Designing a nanobody against a glycine cleavage system transcriptional repressor

The target is the glycine cleavage system transcriptional repressor from Oceanospirillaceae.

Target sequence: MNTVVISFIADDKPGLVNLISTTVSQHDGNWLESSLSHLAGKFAGVVVVQISAEKAEALIGSLKALSDKGIRLNAEIASSGATEVEYRAATLDLIGHDKPGIVRDISNTLAQMGVNLAKLTTEITPGSMSSELLFKAQGQLQIPTTTDIHDLQDAIERLASDLMVDIEIE

Starting nanobody, numbered sequentially like the target: EVQLVESGGGLVQAGGSLRLSCAASGSIEFMYFSRWYRQAPGKQRELVASISKRGRTIYVDSVKGRFTISRDNAENTLYLQMNSLKPEDTAVYYCWDMPSLSDPDDYWGQGTQVTVSS

Co-folded model of the target and the binder:
């Protein structure tokens, strides 16, 4: 069995998931994990499919042919992880006034400390007062067991102060 | 309805001190992200101080060393200790709370007036 990772983007319209899922099913693939979203007039996301090794190439070819229907799609057979690092799972929660550079600064700080950001969801919402926009972020972190948690907390405190945002890691 | 209620505002001479309190009515708890904001006449509301779930604090530069945000979880109350007050600190002060990021709701108080005379 092979694992195929699919990424795609299209103009938002009805039936996109059906078109992709029908193509997967026609090759006897099994739709596993996915993360899909409507953002800024587009529909985009990633899908993980399990499929037999002998059908994987045909599935990928049929998926790429969906470009004729306006779906820009990449598909790859996933390689096994060559290295597995022991880690501690944690969550990141952030709230602040929207401003440029928040994601860049968070991701840079995490990367410098070897912390993997395995999932990130961000949104801009009006606060309950109409004159402000709030930036919210929720992330899932993989912290190497070799990372000193106190060093990470110190880095996060400096980042929170510099950005004037609240950050919690649990 | 659930509300945050500020108290402790008033008129004070420059150099004086005030302690603001914010109490939650209903089921709101000051447990996650909590903040004080202020709004001077004709100006936009601005962040003054914030305190995180673990007690980390952030202050705008104009109040660092003079103001202290704190929280008493047993009393479910948010505080702002304001020392060395200046006329430019004159504003309506609002408390703010976000009990959870997974819930879309944040909560504001109605404000308490702080007036610093020269």
């Amino acid at each position: 069995m092979n694992t195929v990772v699919i990424s795609f983007i299209a103009d938002d319209k009805p039936g996109l998931v059906n078109l992709i899922s029908t193509t997967v099913s026609q090759h006897d693939g099994n739709w596993l994990e996915s993360s899909l979203s409507h953002l800024a007039g587009k529909f985009a996301g990633v899908v993980v499919v399990q499929i037999s090794a002998e059908k994987a190439e045909a599935l990928i070819g049929s998926l790429k042919a969906l470009s004729d229907k306006g779906i820009r799609l990449n598909a790859e057979i996933a390689s096994s992880g060559a290295t597995e690092v022991e880690y501690r799972a944690a969550t990141l929660d952030l709230i602040g006034h929207d401003k440029p550079g928040i994601v860049r600064d968070i991701s840079n700080t995490l990367a410098q400390m070897g912390v993997n950001l395995a999932k990130l969801t961000t949104e801009i919402t009006p606060g309950s007062m109409s004159s402000e926009l709030l930036f919210k972020a929720q992330g899932q972190l993989q912290i190497p067991t070799t990372t000193d948690i106190h060093d990470l907390q110190d880095a996060i405190e400096r980042l929170a102060s510099d950005l004037m945002v609240d950050i919690e890691i649990e | 309805e659930v509300q945050l209620v500020e108290s402790g505002g008033g008129l004070v001479q420059a150099g004086g001190s005030l302690r603001l309190s914010c109490a939650a009515s209903g089921s709101i708890e000051f447990m996650y992200f909590s903040r004080w904001y202020r709004q001077a006449p004709g100006k936009q509301r601005e962040l003054v101080a914030s305190i995180s779930k673990r007690g980390r604090t952030i202050y705008v530069d104009s109040v660092k060393g003079r103001f202290t945000i704190s929280r008493d979880n047993a009393e479910n109350t948010l505080y702002l200790q304001m020392n060395s007050l200046k006329p430019e600190d004159t504003a309506v002060y609002y408390c703010w709370d976000m009990p959870s990021l997974s819930d879309p709701d944040d909560y504001w108080g109605q404000g308490t007036q702080v007036t610093v005379s020269s």

Every structure and binding outcome here is computed rather than measured.

The first variant, K53I + R54Q, is predicted to bind more loosely than the starting design, the initial running best. In the binder's CDR2, Lys53 and Arg54 both make backbone hydrogen bonds to the target's Glu168, and Arg54 adds a salt bridge. Ile53 finds no lasting partner, while Gln54 bonds to the target's Glu170 instead. Losing hold of Glu168 may explain the decline, and the edits are dropped.

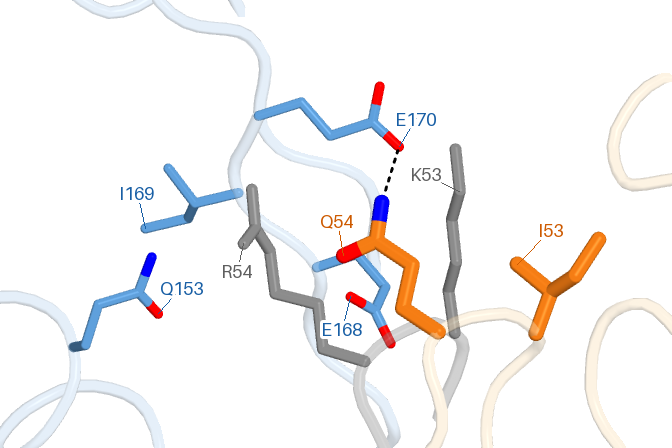
R54Q and K53I near the target's Glu168 and Glu170, with old side chains in gray, new ones in orange and target residues in blue. The close-ups each come from a single predicted structure, whose polar contacts are dashed; the text goes by what most predictions agree on, which may be fewer bonds.

Taken together, Y32K + S52V + I58N + L101P appear to favor binding in the prediction. In CDR1, Lys32 turns a hydrogen bond with the target's Asp93 into a salt bridge. In CDR2, Val52 leaves the target's Glu168 for Met164 and Asp166, while Asn58 gives up most of isoleucine's contacts. In CDR3, Pro101 gains a backbone hydrogen bond to the target's Lys136. The new charge pair and backbone bond may both help, but the binder also repositions, so no edit can take the credit. All four enter the running best.

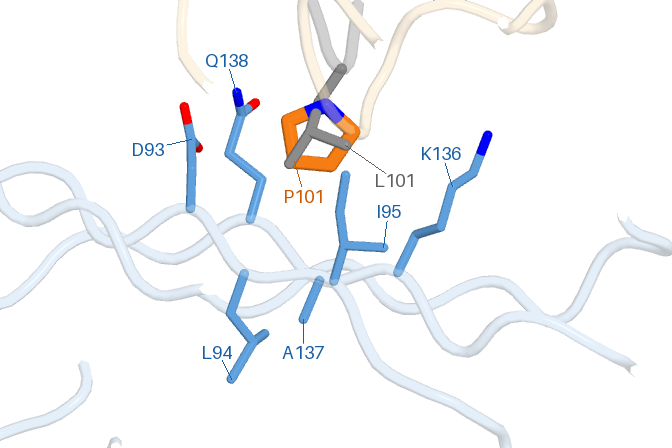
L101P beside the target's Asp93, Lys136 and Ala137.

For R56P + S102F, the predicted verdict is improved binding. Pro56 in CDR2 still touches the target's helix at Glu157 but gives up arginine's salt bridge and hydrogen bonds. In CDR3, Ser102 only grazes the target's Gln138, whereas Phe102 lies across Thr121 to Glu123 and Lys136 to Gln138. A broad ring covering these strands plausibly outweighs the lost bonds. The binder also resettles, adding salt bridges from its Lys32 to the target's Glu170 and from its Arg35 to Asp166. This variant becomes the running best.

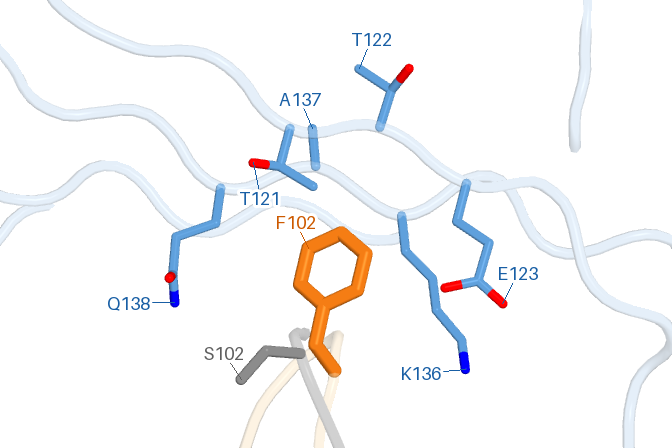
S102F with the target's Thr121 to Glu123 and Lys136 to Gln138.

The F33P + S50N + R54L + S100R change is predicted to hurt binding badly. No reliable complex emerges, so only the old contacts offer clues. The binder's Phe33 covers the target's Asp93, Leu94, Ile95 and Asp166, a patch that proline is probably too small to fill. The binder's Ser50 bond to Asp166 and Arg54 salt bridge to Glu168 are also at stake, while Ser100 has no regular partner.

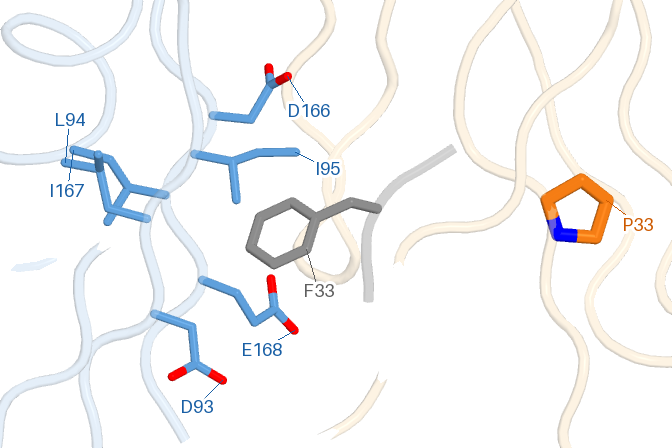
F33P laid onto the earlier pose, near the target's Asp93, Ile95 and Asp166.

With F33Y + V52I + N58Y + F102Y, predicted affinity falls sharply, and the binder cannot be placed with confidence. Every edit adds bulk at an existing contact. Both phenylalanines gain a hydroxyl that needs room and a partner, and Tyr58 replaces an asparagine that hydrogen-bonds to the target's Asp166 and Val165 backbone. Crowding is one possible explanation.

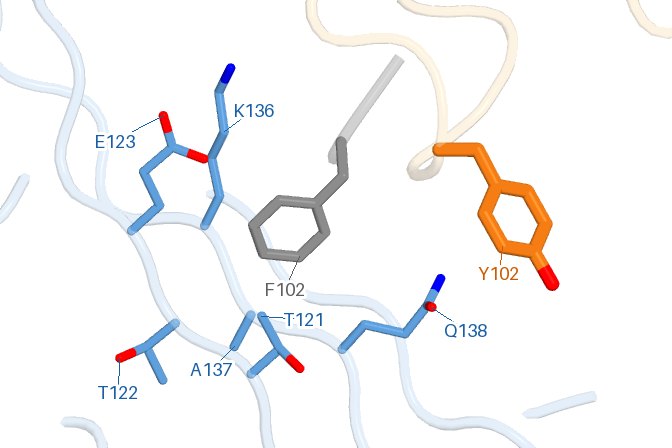
F102Y on the earlier pose, beside the target's Thr121 to Glu123 and Lys136 to Gln138.

S50Q + F102L is predicted to bind far more loosely than the running best, with no dependable docking. Glutamine may be too long to reproduce the binder's Ser50 hydrogen bond to the target's Asp166. Leucine keeps position 102 hydrophobic but lacks the flat face that spans the target's strands. Either could be responsible.

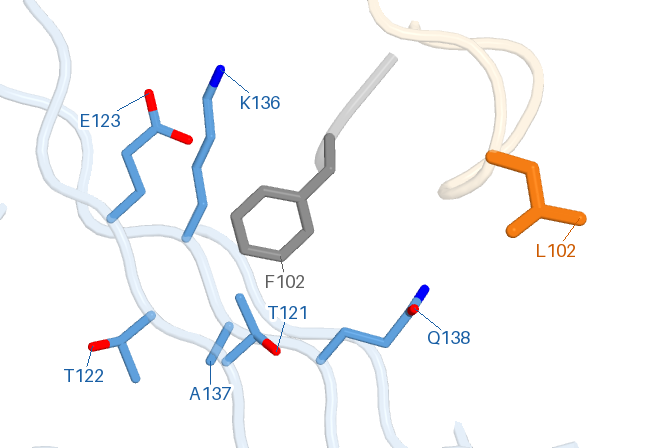
F102L overlaid on the earlier pose, with the target's Thr121, Lys136 and Gln138.

As a set, K32E + R54Y + P101H + D106G appear to strongly disfavor binding in the model, which leaves the binder's placement uncertain. Glu32 puts a negative charge where lysine pairs with the target's Asp93 and Glu170, so repulsion is a reasonable suspicion. The variant also removes the binder's Arg54 charge, the Pro101 ring beside the target's Lys136, and the Asp106 side chain in CDR3, where the binder bonds to Ser128.

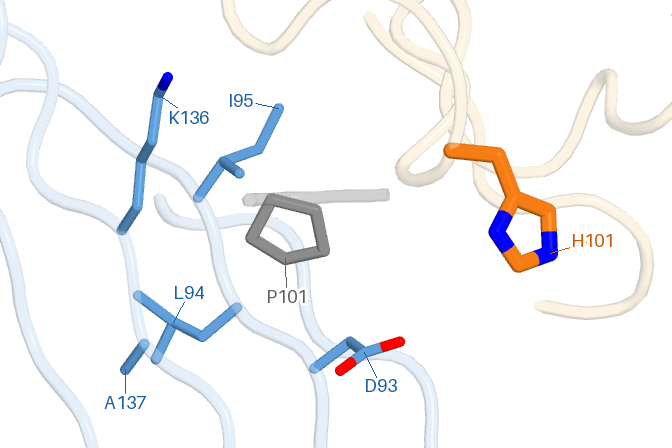
P101H placed on the earlier pose, near the target's Asp93, Ile95 and Lys136.

The computed verdict on N58D + P101A is much worse binding. Asp58 merely brushes the target's Ser161, losing asparagine's bonds to Val165 and Asp166. Aspartate's side chain cannot donate hydrogen bonds as an amide does, and its charge may be repelled by Asp166. Ala101 bonds through its backbone to the target's Asp93 instead of Lys136 and loses proline's packing. The salt bridges from the binder's Lys32 to Glu170 and Arg35 to Asp166 also disappear.

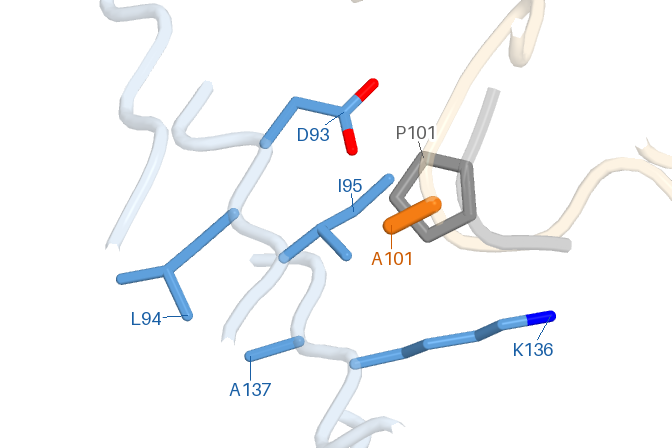
P101A next to the target's Asp93, Ile95 and Lys136.

The N58D + Y59L change is expected to hurt binding severely, and it yields no trustworthy complex. The binder's Tyr59 in CDR2 has only a glancing contact with the target's Met164, so its replacement removes little at the interface. Two poor variants now share Asp58, which casts suspicion on an acid near the target's Asp166, though neither tests it alone.

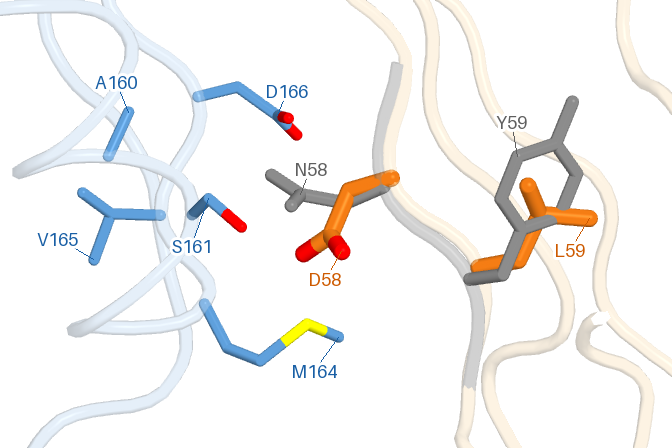
N58D and Y59L on the earlier pose, near the target's Met164, Val165 and Asp166.

With F33P + R54K, modelled affinity drops steeply, and no binding arrangement is convincing. Lysine preserves the binder's positive charge near the target's Glu168, making it the milder edit. Proline removes the ring over the target's Ile95 and constrains the CDR1 backbone. It is the likelier cause, although the pair cannot be separated.

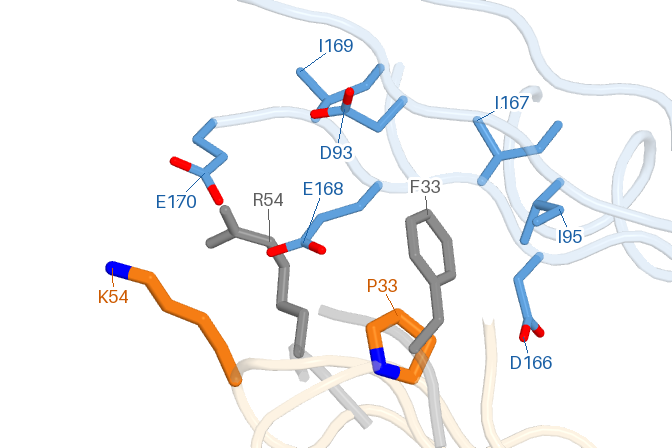
F33P and R54K with the target's Asp93, Ile95, Asp166 and Glu168.

R54L + P56L + D106G is predicted to be looser than the running best. Leu54 rests against the target's Glu168 but loses arginine's salt bridge and its bond to the Ile169 backbone. Leu56 touches the target's Glu157 much as proline does, and Gly106 loses the bond to Ser128. Polar contacts thus vanish at two places with little in return, which may account for the decline.

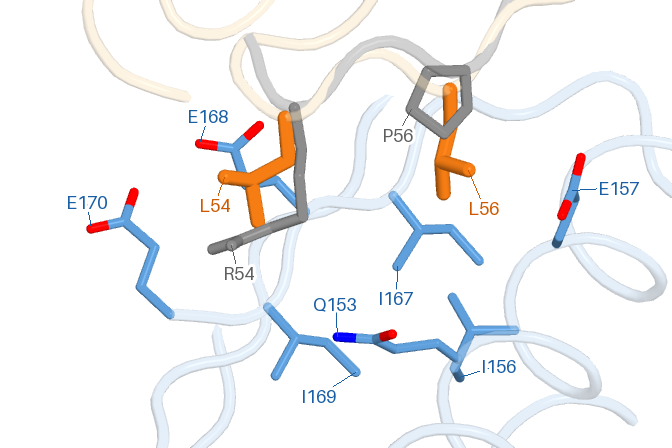
R54L and P56L near the target's Glu157, Glu168 and Ile169.

Together, F33M + R35V + P101I + F102Y are predicted to disfavor binding heavily, and the model settles on no credible complex. The binder's Arg35 in CDR1 forms salt bridges with the target's Glu132 and Asp166, which valine cannot do. The other edits alter the three binder rings that cover the strands around the target's Ile95 and Lys136. Too much changes to assign blame.

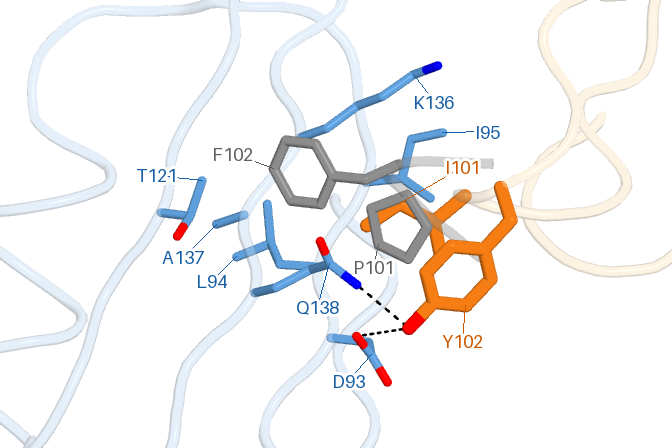
P101I and F102Y beside the target's Asp93, Ile95, Thr121 and Lys136.

For S50V + F102R, the verdict is much weaker predicted binding. Val50 trades a hydrogen bond to the target's Asp166 for contact with Met164. Arg102 abandons phenylalanine's patch to bond with the target's Thr91 and form a salt bridge with Asp93. The binder moves, and its Lys32 loses both salt bridges. The new charge pair seems a poor exchange for the contacts it accompanies out of the interface.

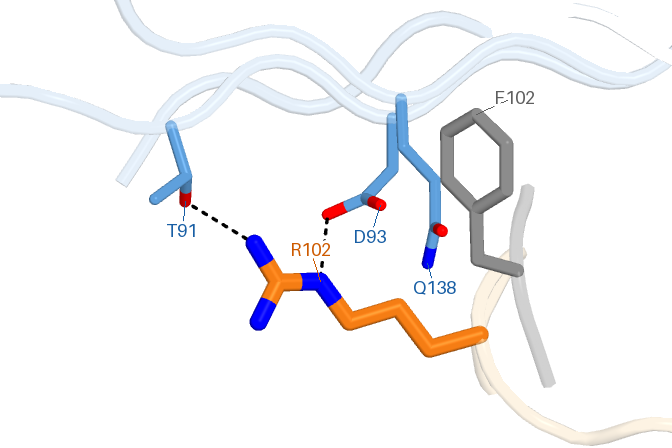
F102R with the target's Thr91, Asp93 and Gln138, the old binder laid onto the new pose.

The R35D + P56E + Y59P + S100T change hurts predicted binding greatly. Asp35 bonds to the target's His97 instead of pairing with Glu132 and Asp166, and Glu56 contacts Ser161 instead of Glu157. Pro59 and Thr100 make no sustained contact. The binder adopts a different position, with its Lys32 and Phe33 both leaving the target's Asp93. Two added acids facing an acidic surface could drive this rearrangement.

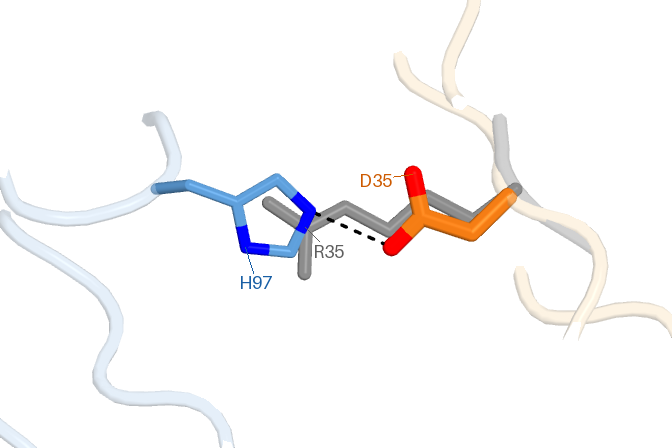
R35D beside the target's His97, with the old binder overlaid on the new pose.

With F33L + K53E + R54F + S100G, computed affinity falls a long way, and the docking is unresolved. Leu33 offers less surface than phenylalanine to the patch around the target's Ile95. The binder's Lys53 hardly reaches the target's Glu168, but Glu53 and Phe54 together turn a positive stretch of CDR2 negative beside that acid. Gly100 may also loosen CDR3.

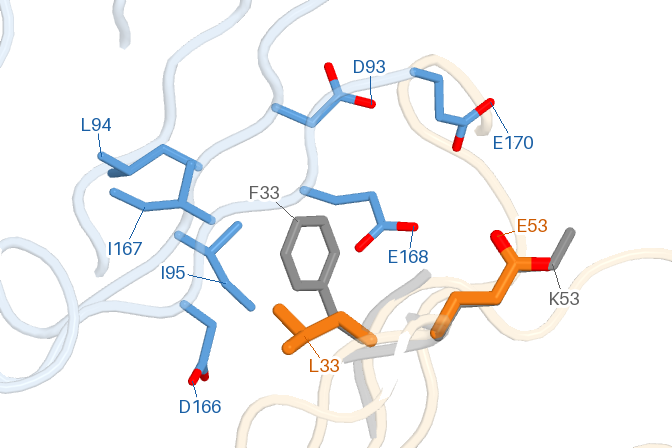
F33L and K53E on the earlier pose, near the target's Ile95, Asp166 and Glu168.

K32Y + R54Y + Y59K + F102V is predicted to be far looser than the running best, without a well-defined complex. Restoring the binder's original Tyr32 removes the charge that pairs with the target's Asp93 and Glu170, and Val102 is probably too small to cover phenylalanine's patch. Tyr54 also forfeits the salt bridge to the target's Glu168, while Lys59 replaces a marginal contact.

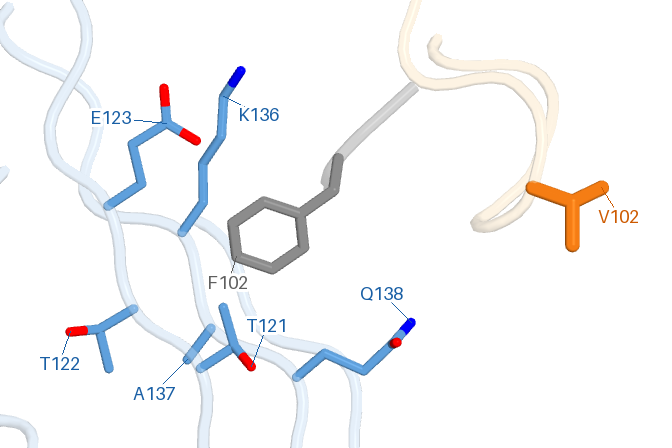
F102V laid onto the earlier pose, with the target's Thr121, Lys136 and Gln138.

As a pair, V52L + D106V appear to disfavor binding in the prediction. The larger Leu52 contacts the target's Met164 instead of Asp166, and Val106 loses the bond to Ser128. The binder's Arg35 also lets go of Asp166, while its Lys32 swaps Glu170 for Asp166 and Glu168. Extra bulk at position 52 may disturb this network, though the lost Ser128 bond could matter too.

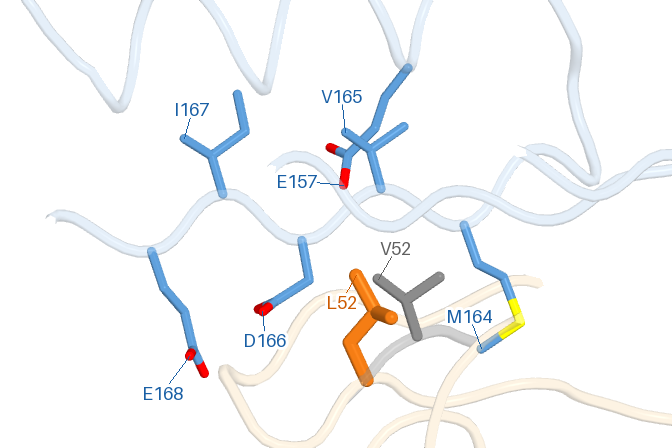
V52L near the target's Met164, Asp166 and Glu168.

The predicted verdict on R54S + P56S + M98L is improved binding. Ser54 gives up arginine's salt bridge but hydrogen-bonds to the target's Glu168 through both backbone and side chain. Ser56 only skims the target's Glu157. In CDR3, Leu98 sits against the target's Ile95, whereas methionine touches Lys136, and Pro101 loses some packing. The short polar side chain and the hydrophobic pairing are both plausible gains, and they suggest that position 54 needs no charge. All three edits are kept.

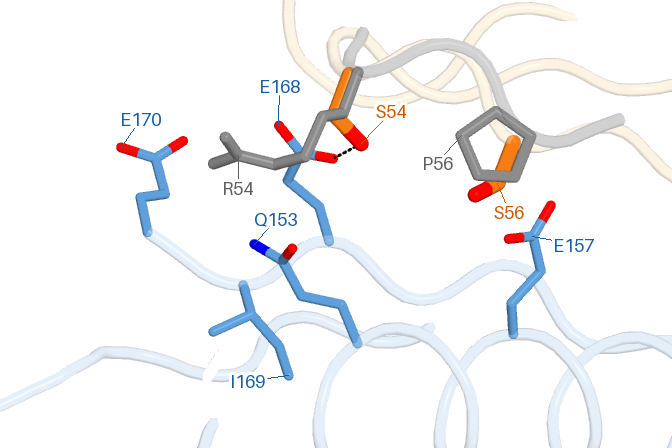
R54S and P56S with the target's Glu157 and Glu168.

This variant is the overall best, with a confidently modelled interface and far better predicted binding than the start. Relative to that start, it carries Y32K + S52V + R54S + R56S + I58N + M98L + L101P + S102F.

Final sequence: EVQLVESGGGLVQAGGSLRLSCAASGSIEFMKFSRWYRQAPGKQRELVASIVKSGSTNYVDSVKGRFTISRDNAENTLYLQMNSLKPEDTAVYYCWDLPSPFDPDDYWGQGTQVTVSS

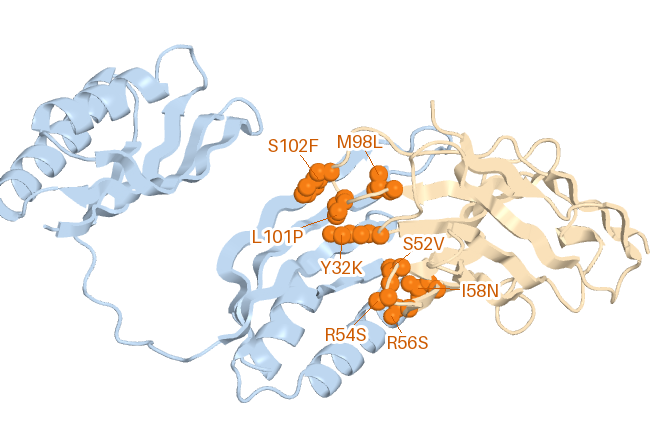
The final complex, with the target in pale blue, the binder in pale orange and side chains that differ from the start as orange spheres.

The predictions favor a binder that covers the target's strands with nonpolar side chains and meets its acids with positive charges or hydrogen-bond donors. Because edits always come in groups, each preference is an inference. The binder's Phe33 and Leu98 cover the target's Ile95, Pro101 supplies a backbone bond to Lys136, and Phe102 spans Thr121 to Glu123 and Lys136 to Gln138. Every variant that replaces either phenylalanine, even with tyrosine or leucine, fares much worse.

Positive charge is favored at binder position 32, facing the target's Asp93 and Glu170, and at 35, facing Glu132 and Asp166. Around the target's Asp166 and Glu168, the predictions favor compact binder residues: Ser50, Ser54 and Asn58 for hydrogen bonds, and Val52 for packing. Position 56 does without its original arginine, while the binder's Asp106 seems worth keeping for its bond to the target's Ser128. The edits to avoid are those that put acids at binder positions 32, 35 or 58, add bulk at 50 or 52, or remove the rings at 33, 101 and 102.